The surface covered by this antibody Fv lay mostly along the helical C-terminal stretch of a phage tail assembly protein, where lysines sit beside exposed leucines, and extended onto nearby loops. All structures and effects on binding described here were computed from a model of the interface, and none was measured.

Target sequence: MSEKKQNKAMQVATSEAVDERVYTLSRPFSFEGKEYTELVLDFDSLSGGDLLSCESQLKTVTDANEFIPMKEISKPYLALVVARAAKVPVELIQNLPAKDFSKVTLRAQNFLLT

Starting Fv: VH: EVQLVESGGGLIQPGGSLRLSCAASGLTFRGQRLSWVRQAPGKGLEWVSVIIKGDRTYYADSVKGRFTISRDNSKNTLYLQMNSLRAEDTAVYYCARLNFPRNSWGQGTLVTVSS VL: DIQMTQSPSSLSASVGDRVTITCQASQDVEEALNWYQQKPGKAPKLLIYDADDLATGVPSRFSGSGSGTDFTFTISSLQPEDIATYYCQQFLEFPYTFGQGTRLEIK

Numbering runs sequentially along each chain, with no antibody scheme applied. Binder residues are labelled heavy or light.

The first variant was light E31W, in CDR-L1, where the glutamate had rested against target K99 and K103 without forming a salt bridge. It came out ahead in the prediction and became the running best. The tryptophan covered target A98, K99, S102 and K103, probably because a broad ring can lie across a helix and the aliphatic stems of its lysines. Elsewhere, heavy K53 reached target T114 and light L92 made a backbone hydrogen bond to target Q109, while heavy R33 and Y58 lost contact with target L113 and M70, respectively.

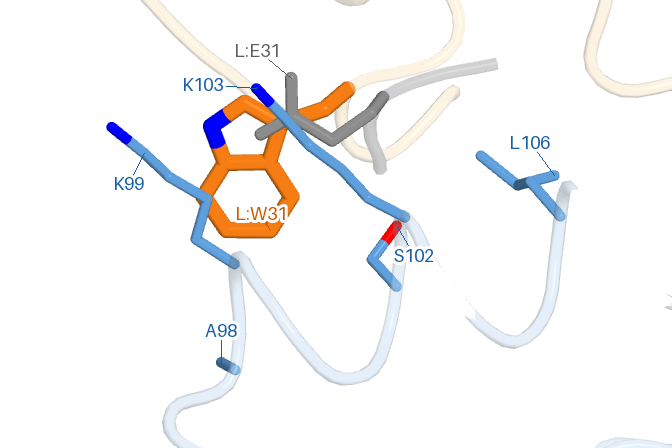
Light E31W with target A98, K99, S102, K103 and L106; close-ups show the old side chain in gray, the new one in orange and target residues in blue. Dashes in these pictures mark polar contacts in a single prediction; the text follows the consensus of the predictions, so the two can differ.

Light D53R, in CDR-L2, replaced an aspartate that formed a salt bridge with target K103. The variant ranked far lower. The model could not place it reliably, so there were no new contacts to read, but putting a positive charge beside a lysine plausibly turned attraction into repulsion.

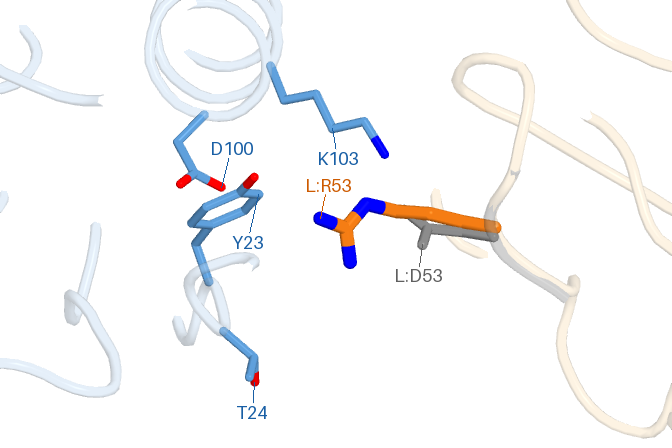
Light D53R, laid onto the earlier design's pose, with target Y23, T24, D100 and K103.

Heavy K53Y and heavy N99D were tried together. The CDR-H2 lysine had leaned on target T114, and the CDR-H3 asparagine had only grazed target N110. Computed binding fell sharply, and no trustworthy pose emerged. Extra bulk or the shift toward negative charge might have been responsible, but the two mutations could not be separated.

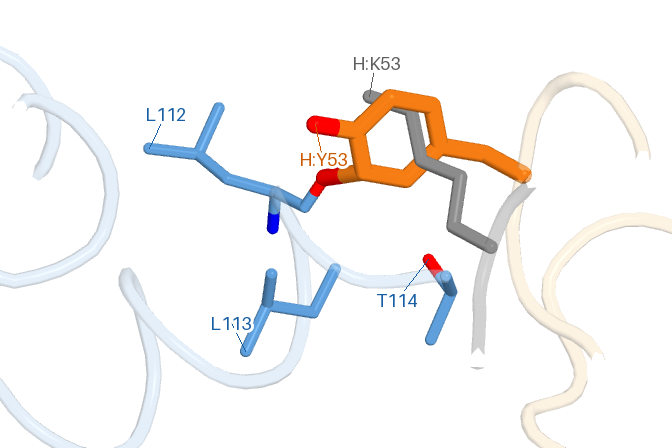
Heavy K53Y with target L112, L113 and T114.

In CDR-L2, light T56L changed a threonine that just brushed target E16. The prediction hardly moved, and the mutation was not kept. The leucine did meet target V12, but a hydrophobic contact out at the rim apparently added little.

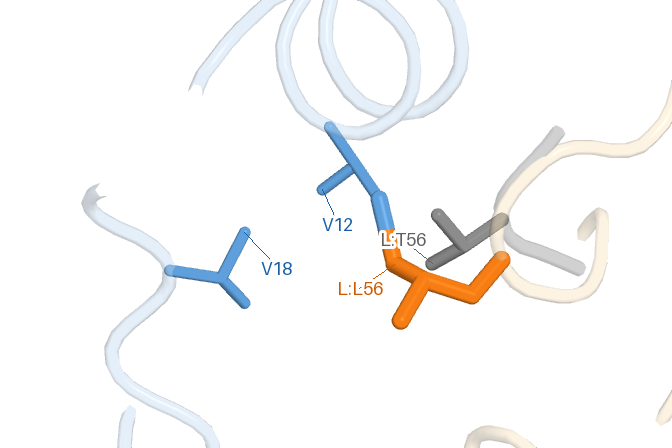
Light T56L, with the old binder laid onto the new pose, near target V12 and V18.

Heavy R102F swapped out the CDR-H3 arginine that paired with target E20. This was far inferior by the score. The phenylalanine still lay against E20, but it offered no charge to a carboxylate, and the lost salt bridge was the likely cost. Light F91 gained contact with target L106, while light L92 lost its bond to target Q109.

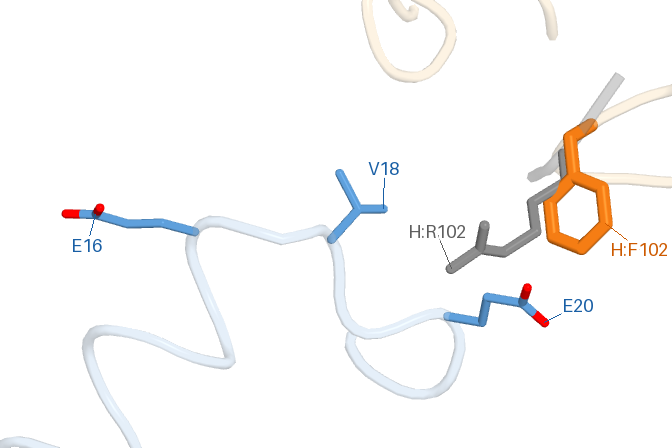
Heavy R102F with target E16, V18 and E20.

Heavy Q32N shortened a CDR-H1 side chain that had no consistent contact with the target. It ranked higher and joined light W31 in the running best. The asparagine made only a glancing contact with target T114, and the bond from light L92 to target Q109 disappeared, so the contacts did not explain the gain.

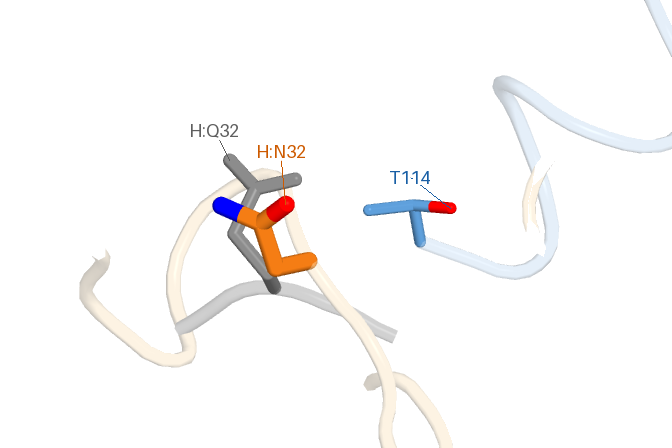
Heavy Q32N with target T114.

Light D50W was combined with light F94Y. The CDR-L2 aspartate had lain against target K103, with a backbone hydrogen bond to it, and had formed a salt bridge with target R107. The CDR-L3 phenylalanine had sat against target L113. The pair came out far behind in the prediction, without a dependable pose. Trading a small acid for a large ring between two basic residues seemed the likelier problem, though the added hydroxyl near L113 could also have mattered.

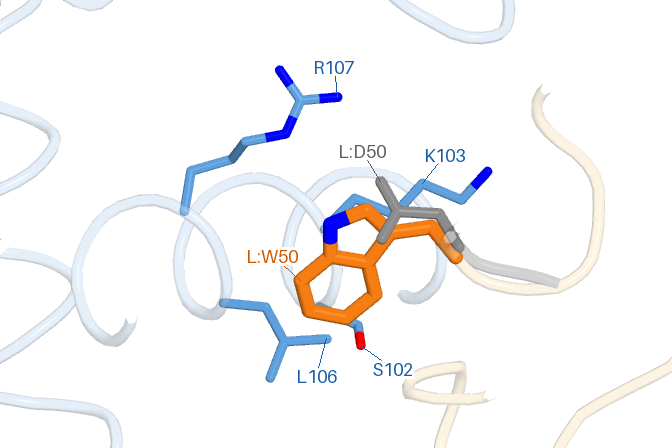
Light D50W, laid onto the earlier design's pose, with target S102, K103, L106 and R107.

Another variant paired light D50G, at that same aspartate, with heavy F100H, whose CDR-H3 phenylalanine had rested on target R107. Computed binding went down. The glycine kept the backbone hydrogen bond to target K103 but lost the side-chain contacts, and the histidine merely skimmed target E20. R107 thus lost two partners at once, a plausible cause that could not be pinned on either mutation alone.

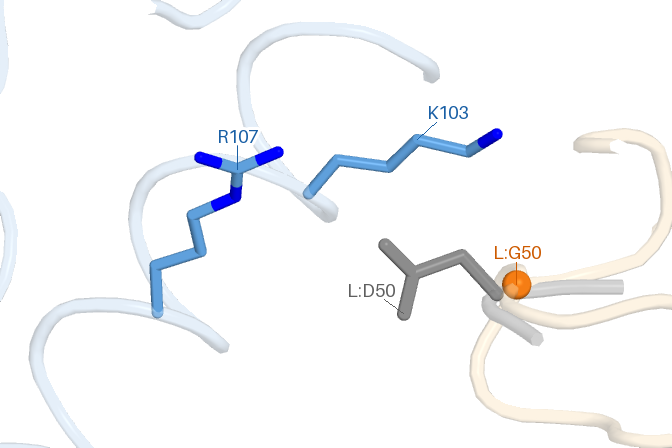
Light D50G with target K103 and R107.

Heavy R33M came with heavy Y58F. At this point the CDR-H1 arginine hydrogen-bonded to target N110 and touched target L113, while the CDR-H2 tyrosine had no lasting contact. The variant was superior by the score, and both mutations were carried forward. The methionine kept the L113 contact without the hydrogen bond, and the phenylalanine settled against target M70. Each put a less polar side chain beside a hydrophobic one, which probably helped, although their shares were unknown.

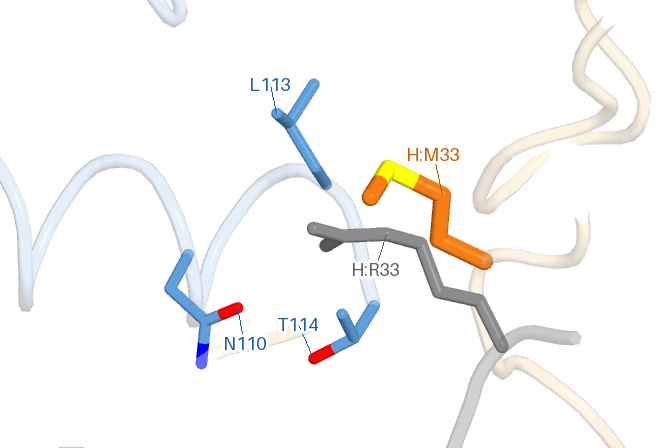
Heavy R33M with target N110, L113 and T114.

Heavy R56T and light L92Q altered a CDR-H2 arginine salt-bridged to target E72 and a CDR-L3 leucine in faint contact with target I73, L106 and Q109. Together they ranked much lower. The pose shifted, the threonine found no regular partner, and the glutamine only brushed L106 and Q109. Losing the salt bridge was the most obvious explanation, but the light mutation may have contributed.

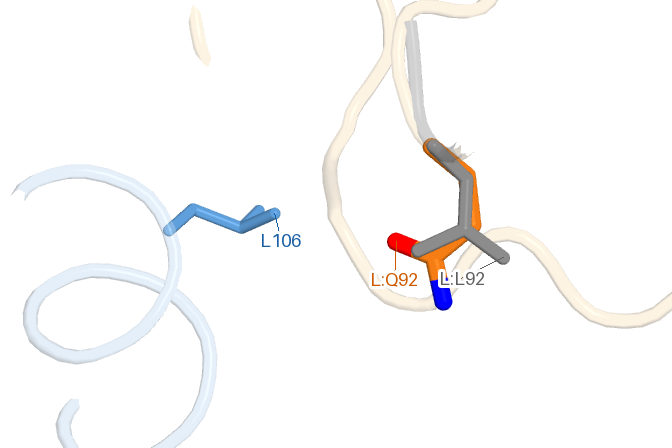
Light L92Q, with the old binder laid onto the new pose, near target L106.

Heavy N103D placed an acid at a CDR-H3 position that made no stable contact with the target. Computed binding stayed about level, and the running best stood. The aspartate likewise found no partner, which probably explained the indifference, although heavy N99 picked up a hydrogen bond to target N110.

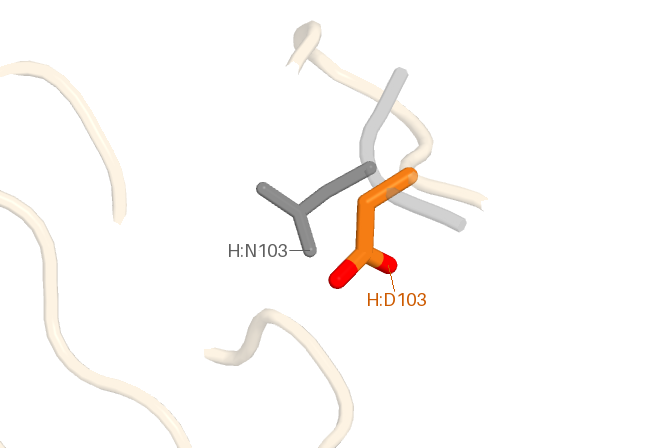
Heavy N103D, with no target residue close enough to be drawn.

Light E30K changed the CDR-L1 glutamate that formed a salt bridge with target K75 and both touched and hydrogen-bonded to target S102. The variant fell far behind in the prediction. Its pose was too uncertain to interpret, but a lysine facing K75 would be expected to repel it.

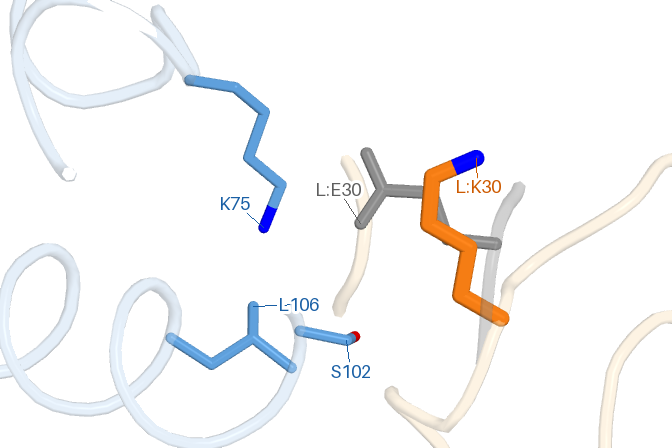
Light E30K with target K75, S102 and L106.

Light W31L put a smaller hydrophobic residue in place of the tryptophan spanning target A98, K99, S102 and K103. Computed binding dropped steeply. The leucine retained the latter three contacts but missed A98, and light E30 no longer nestled against S102. Hydrophobicity alone was apparently not enough here, and the size and flatness of the ring seemed to matter.

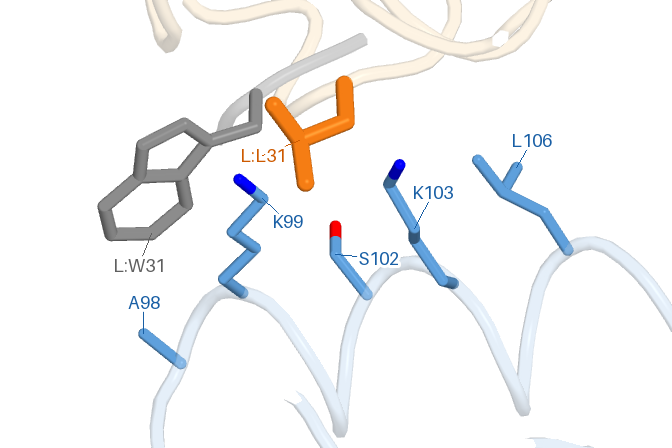
Light W31L with target A98, K99, S102, K103 and L106.

Heavy F29H was tested alongside heavy F100L. The CDR-H1 phenylalanine had no persistent target contact, whereas the CDR-H3 one lay against target R107 and N110. This variant came out ahead in the prediction and became the running best. The histidine touched and hydrogen-bonded to target D44, while the leucine stayed on R107 and made a backbone hydrogen bond to N110. Either new bond could have helped. Unlike the earlier histidine at heavy 100, leucine preserved the R107 contact, suggesting that it needed no aromatic ring.

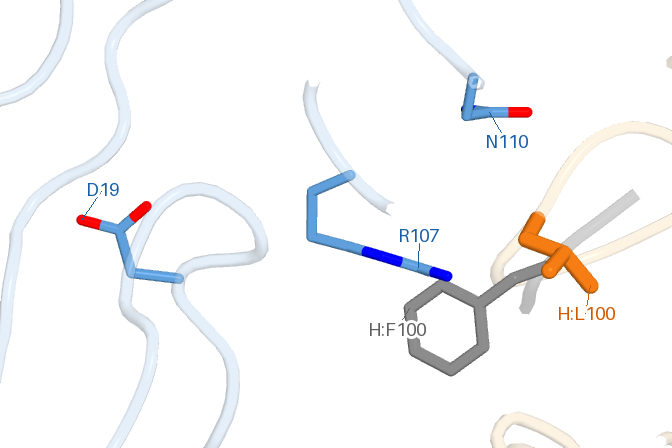
Heavy F100L with target D19, R107 and N110.

Light E30R returned to the glutamate that engaged target K75 and S102. It proved much inferior by the score. The arginine still touched S102, but its positive charge sat close to K75. Heavy F58 also lost target M70, and light F91 and L92 lost their backbone bonds to target Q109. Together with the lysine result, this pointed to charge repulsion.

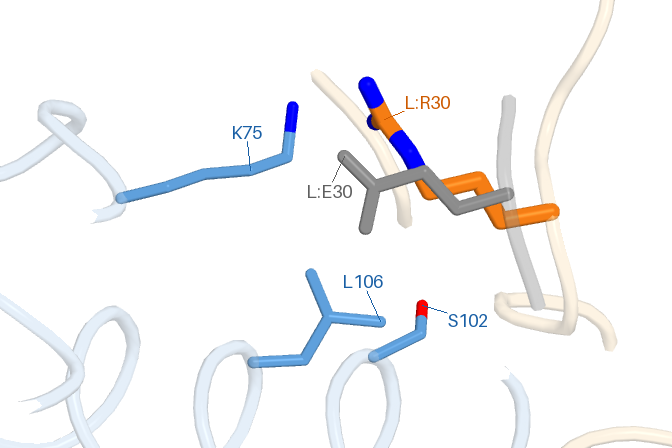
Light E30R with target K75, S102 and L106.

Light A32Y and light F91M changed two residues resting on target L106, in CDR-L1 and CDR-L3; the phenylalanine also had a backbone hydrogen bond to target Q109. The variant ranked lower. The tyrosine kept L106 and added hydrogen bonds to target K75 and S102, but the methionine scarcely reached L106. Heavy L100 and R102 gained some packing, while heavy H29 and R30 lost their bonds to target D44, and R30 left target T114. The losses apparently outweighed the gains, so new hydrogen bonds were no guarantee of improvement.

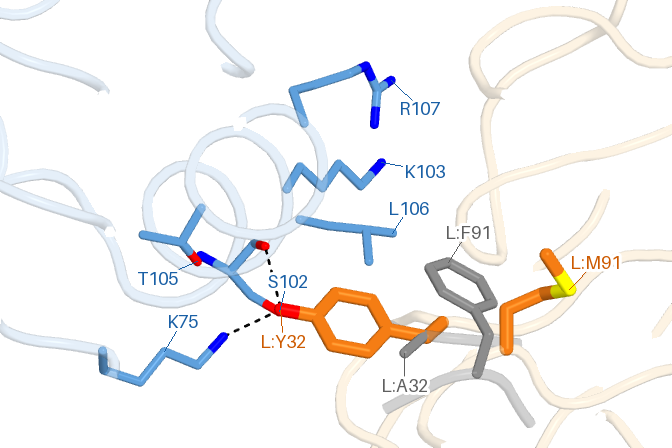
Light A32Y and F91M with target K75, S102, K103, T105, L106 and R107.

Heavy K53L was paired with light W31Y. The lysine had shared a main-chain hydrogen bond with target L113, and the tryptophan had covered target A98, K99, S102 and K103. Computed binding went down by a large margin. The leucine kept that bond and touched target T114, but heavy R30 and N32 lost their hold on T114. The tyrosine missed A98, just as leucine had at light 31. That parallel implicated the smaller ring, though the heavy mutation could have shared the blame.

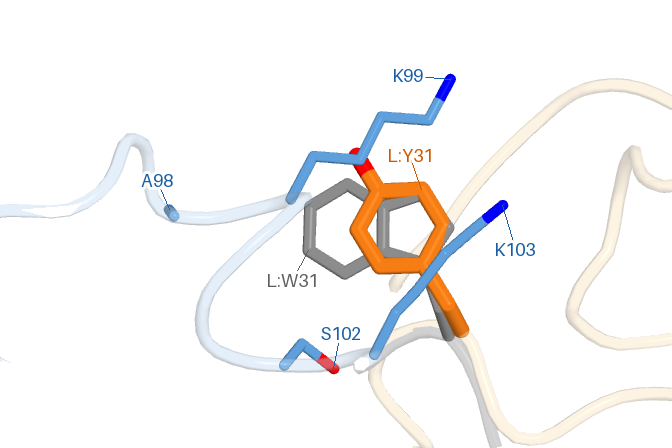
Light W31Y with target A98, K99, S102 and K103.

Heavy F58L replaced the phenylalanine lying against target M70. It ranked about the same and was not adopted. The leucine made only slight contact with M70, and light L92 lost its bond to target Q109. The M70 contact therefore seemed to count for little, hinting that heavy R33M had mattered more in the earlier pair, though it was never tested alone.

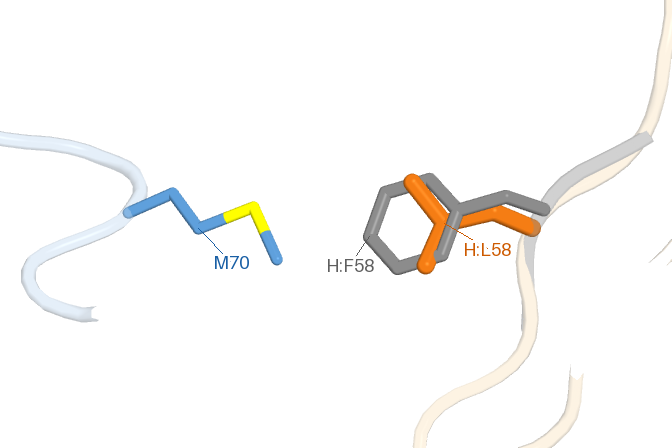
Heavy F58L with target M70.

The best design overall carried light E31W and heavy F29H, Q32N, R33M, Y58F and F100L. It ranked far higher than the start, and its interface was predicted with confidence.

Final Fv: VH: EVQLVESGGGLIQPGGSLRLSCAASGLTHRGNMLSWVRQAPGKGLEWVSVIIKGDRTFYADSVKGRFTISRDNSKNTLYLQMNSLRAEDTAVYYCARLNLPRNSWGQGTLVTVSS VL: DIQMTQSPSSLSASVGDRVTITCQASQDVEWALNWYQQKPGKAPKLLIYDADDLATGVPSRFSGSGSGTDFTFTISSLQPEDIATYYCQQFLEFPYTFGQGTRLEIK

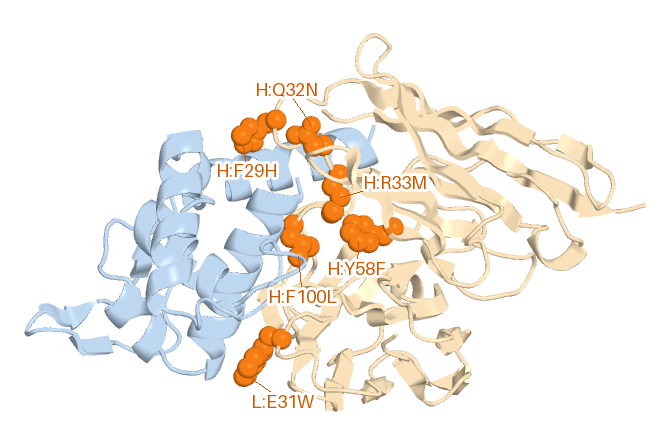
The whole final complex, with the target in pale blue, the binder in pale orange and side chains that differ from the start as orange spheres.

For this target, the predictions favored an acidic light chain facing the basic residues: E30 for target K75, D53 for target K103 and, less directly tested, D50 for target R107. Beside these they favored tryptophan at light 31, broad enough to reach from target A98 to K103. The target's acids called for the opposite charge, with heavy R102 at E20 and probably heavy R56 at E72, while heavy H29 and R30 met D44.

Between the charges, the preferred design used nonpolar side chains: light A32 and F91 on target L106, heavy M33 and I52 with light F94 on target L113, and heavy L100 along target R107. Heavy N32 hydrogen-bonded to the backbone of target T114. Much of this rested on paired mutations or contacts alone, while light 56 and heavy 58 and 103 tolerated the substitutions tried on their own. The things to avoid, by these predictions, were positive charge at light 30 or 53, a smaller side chain at light 31, and giving up a salt bridge for extra bulk.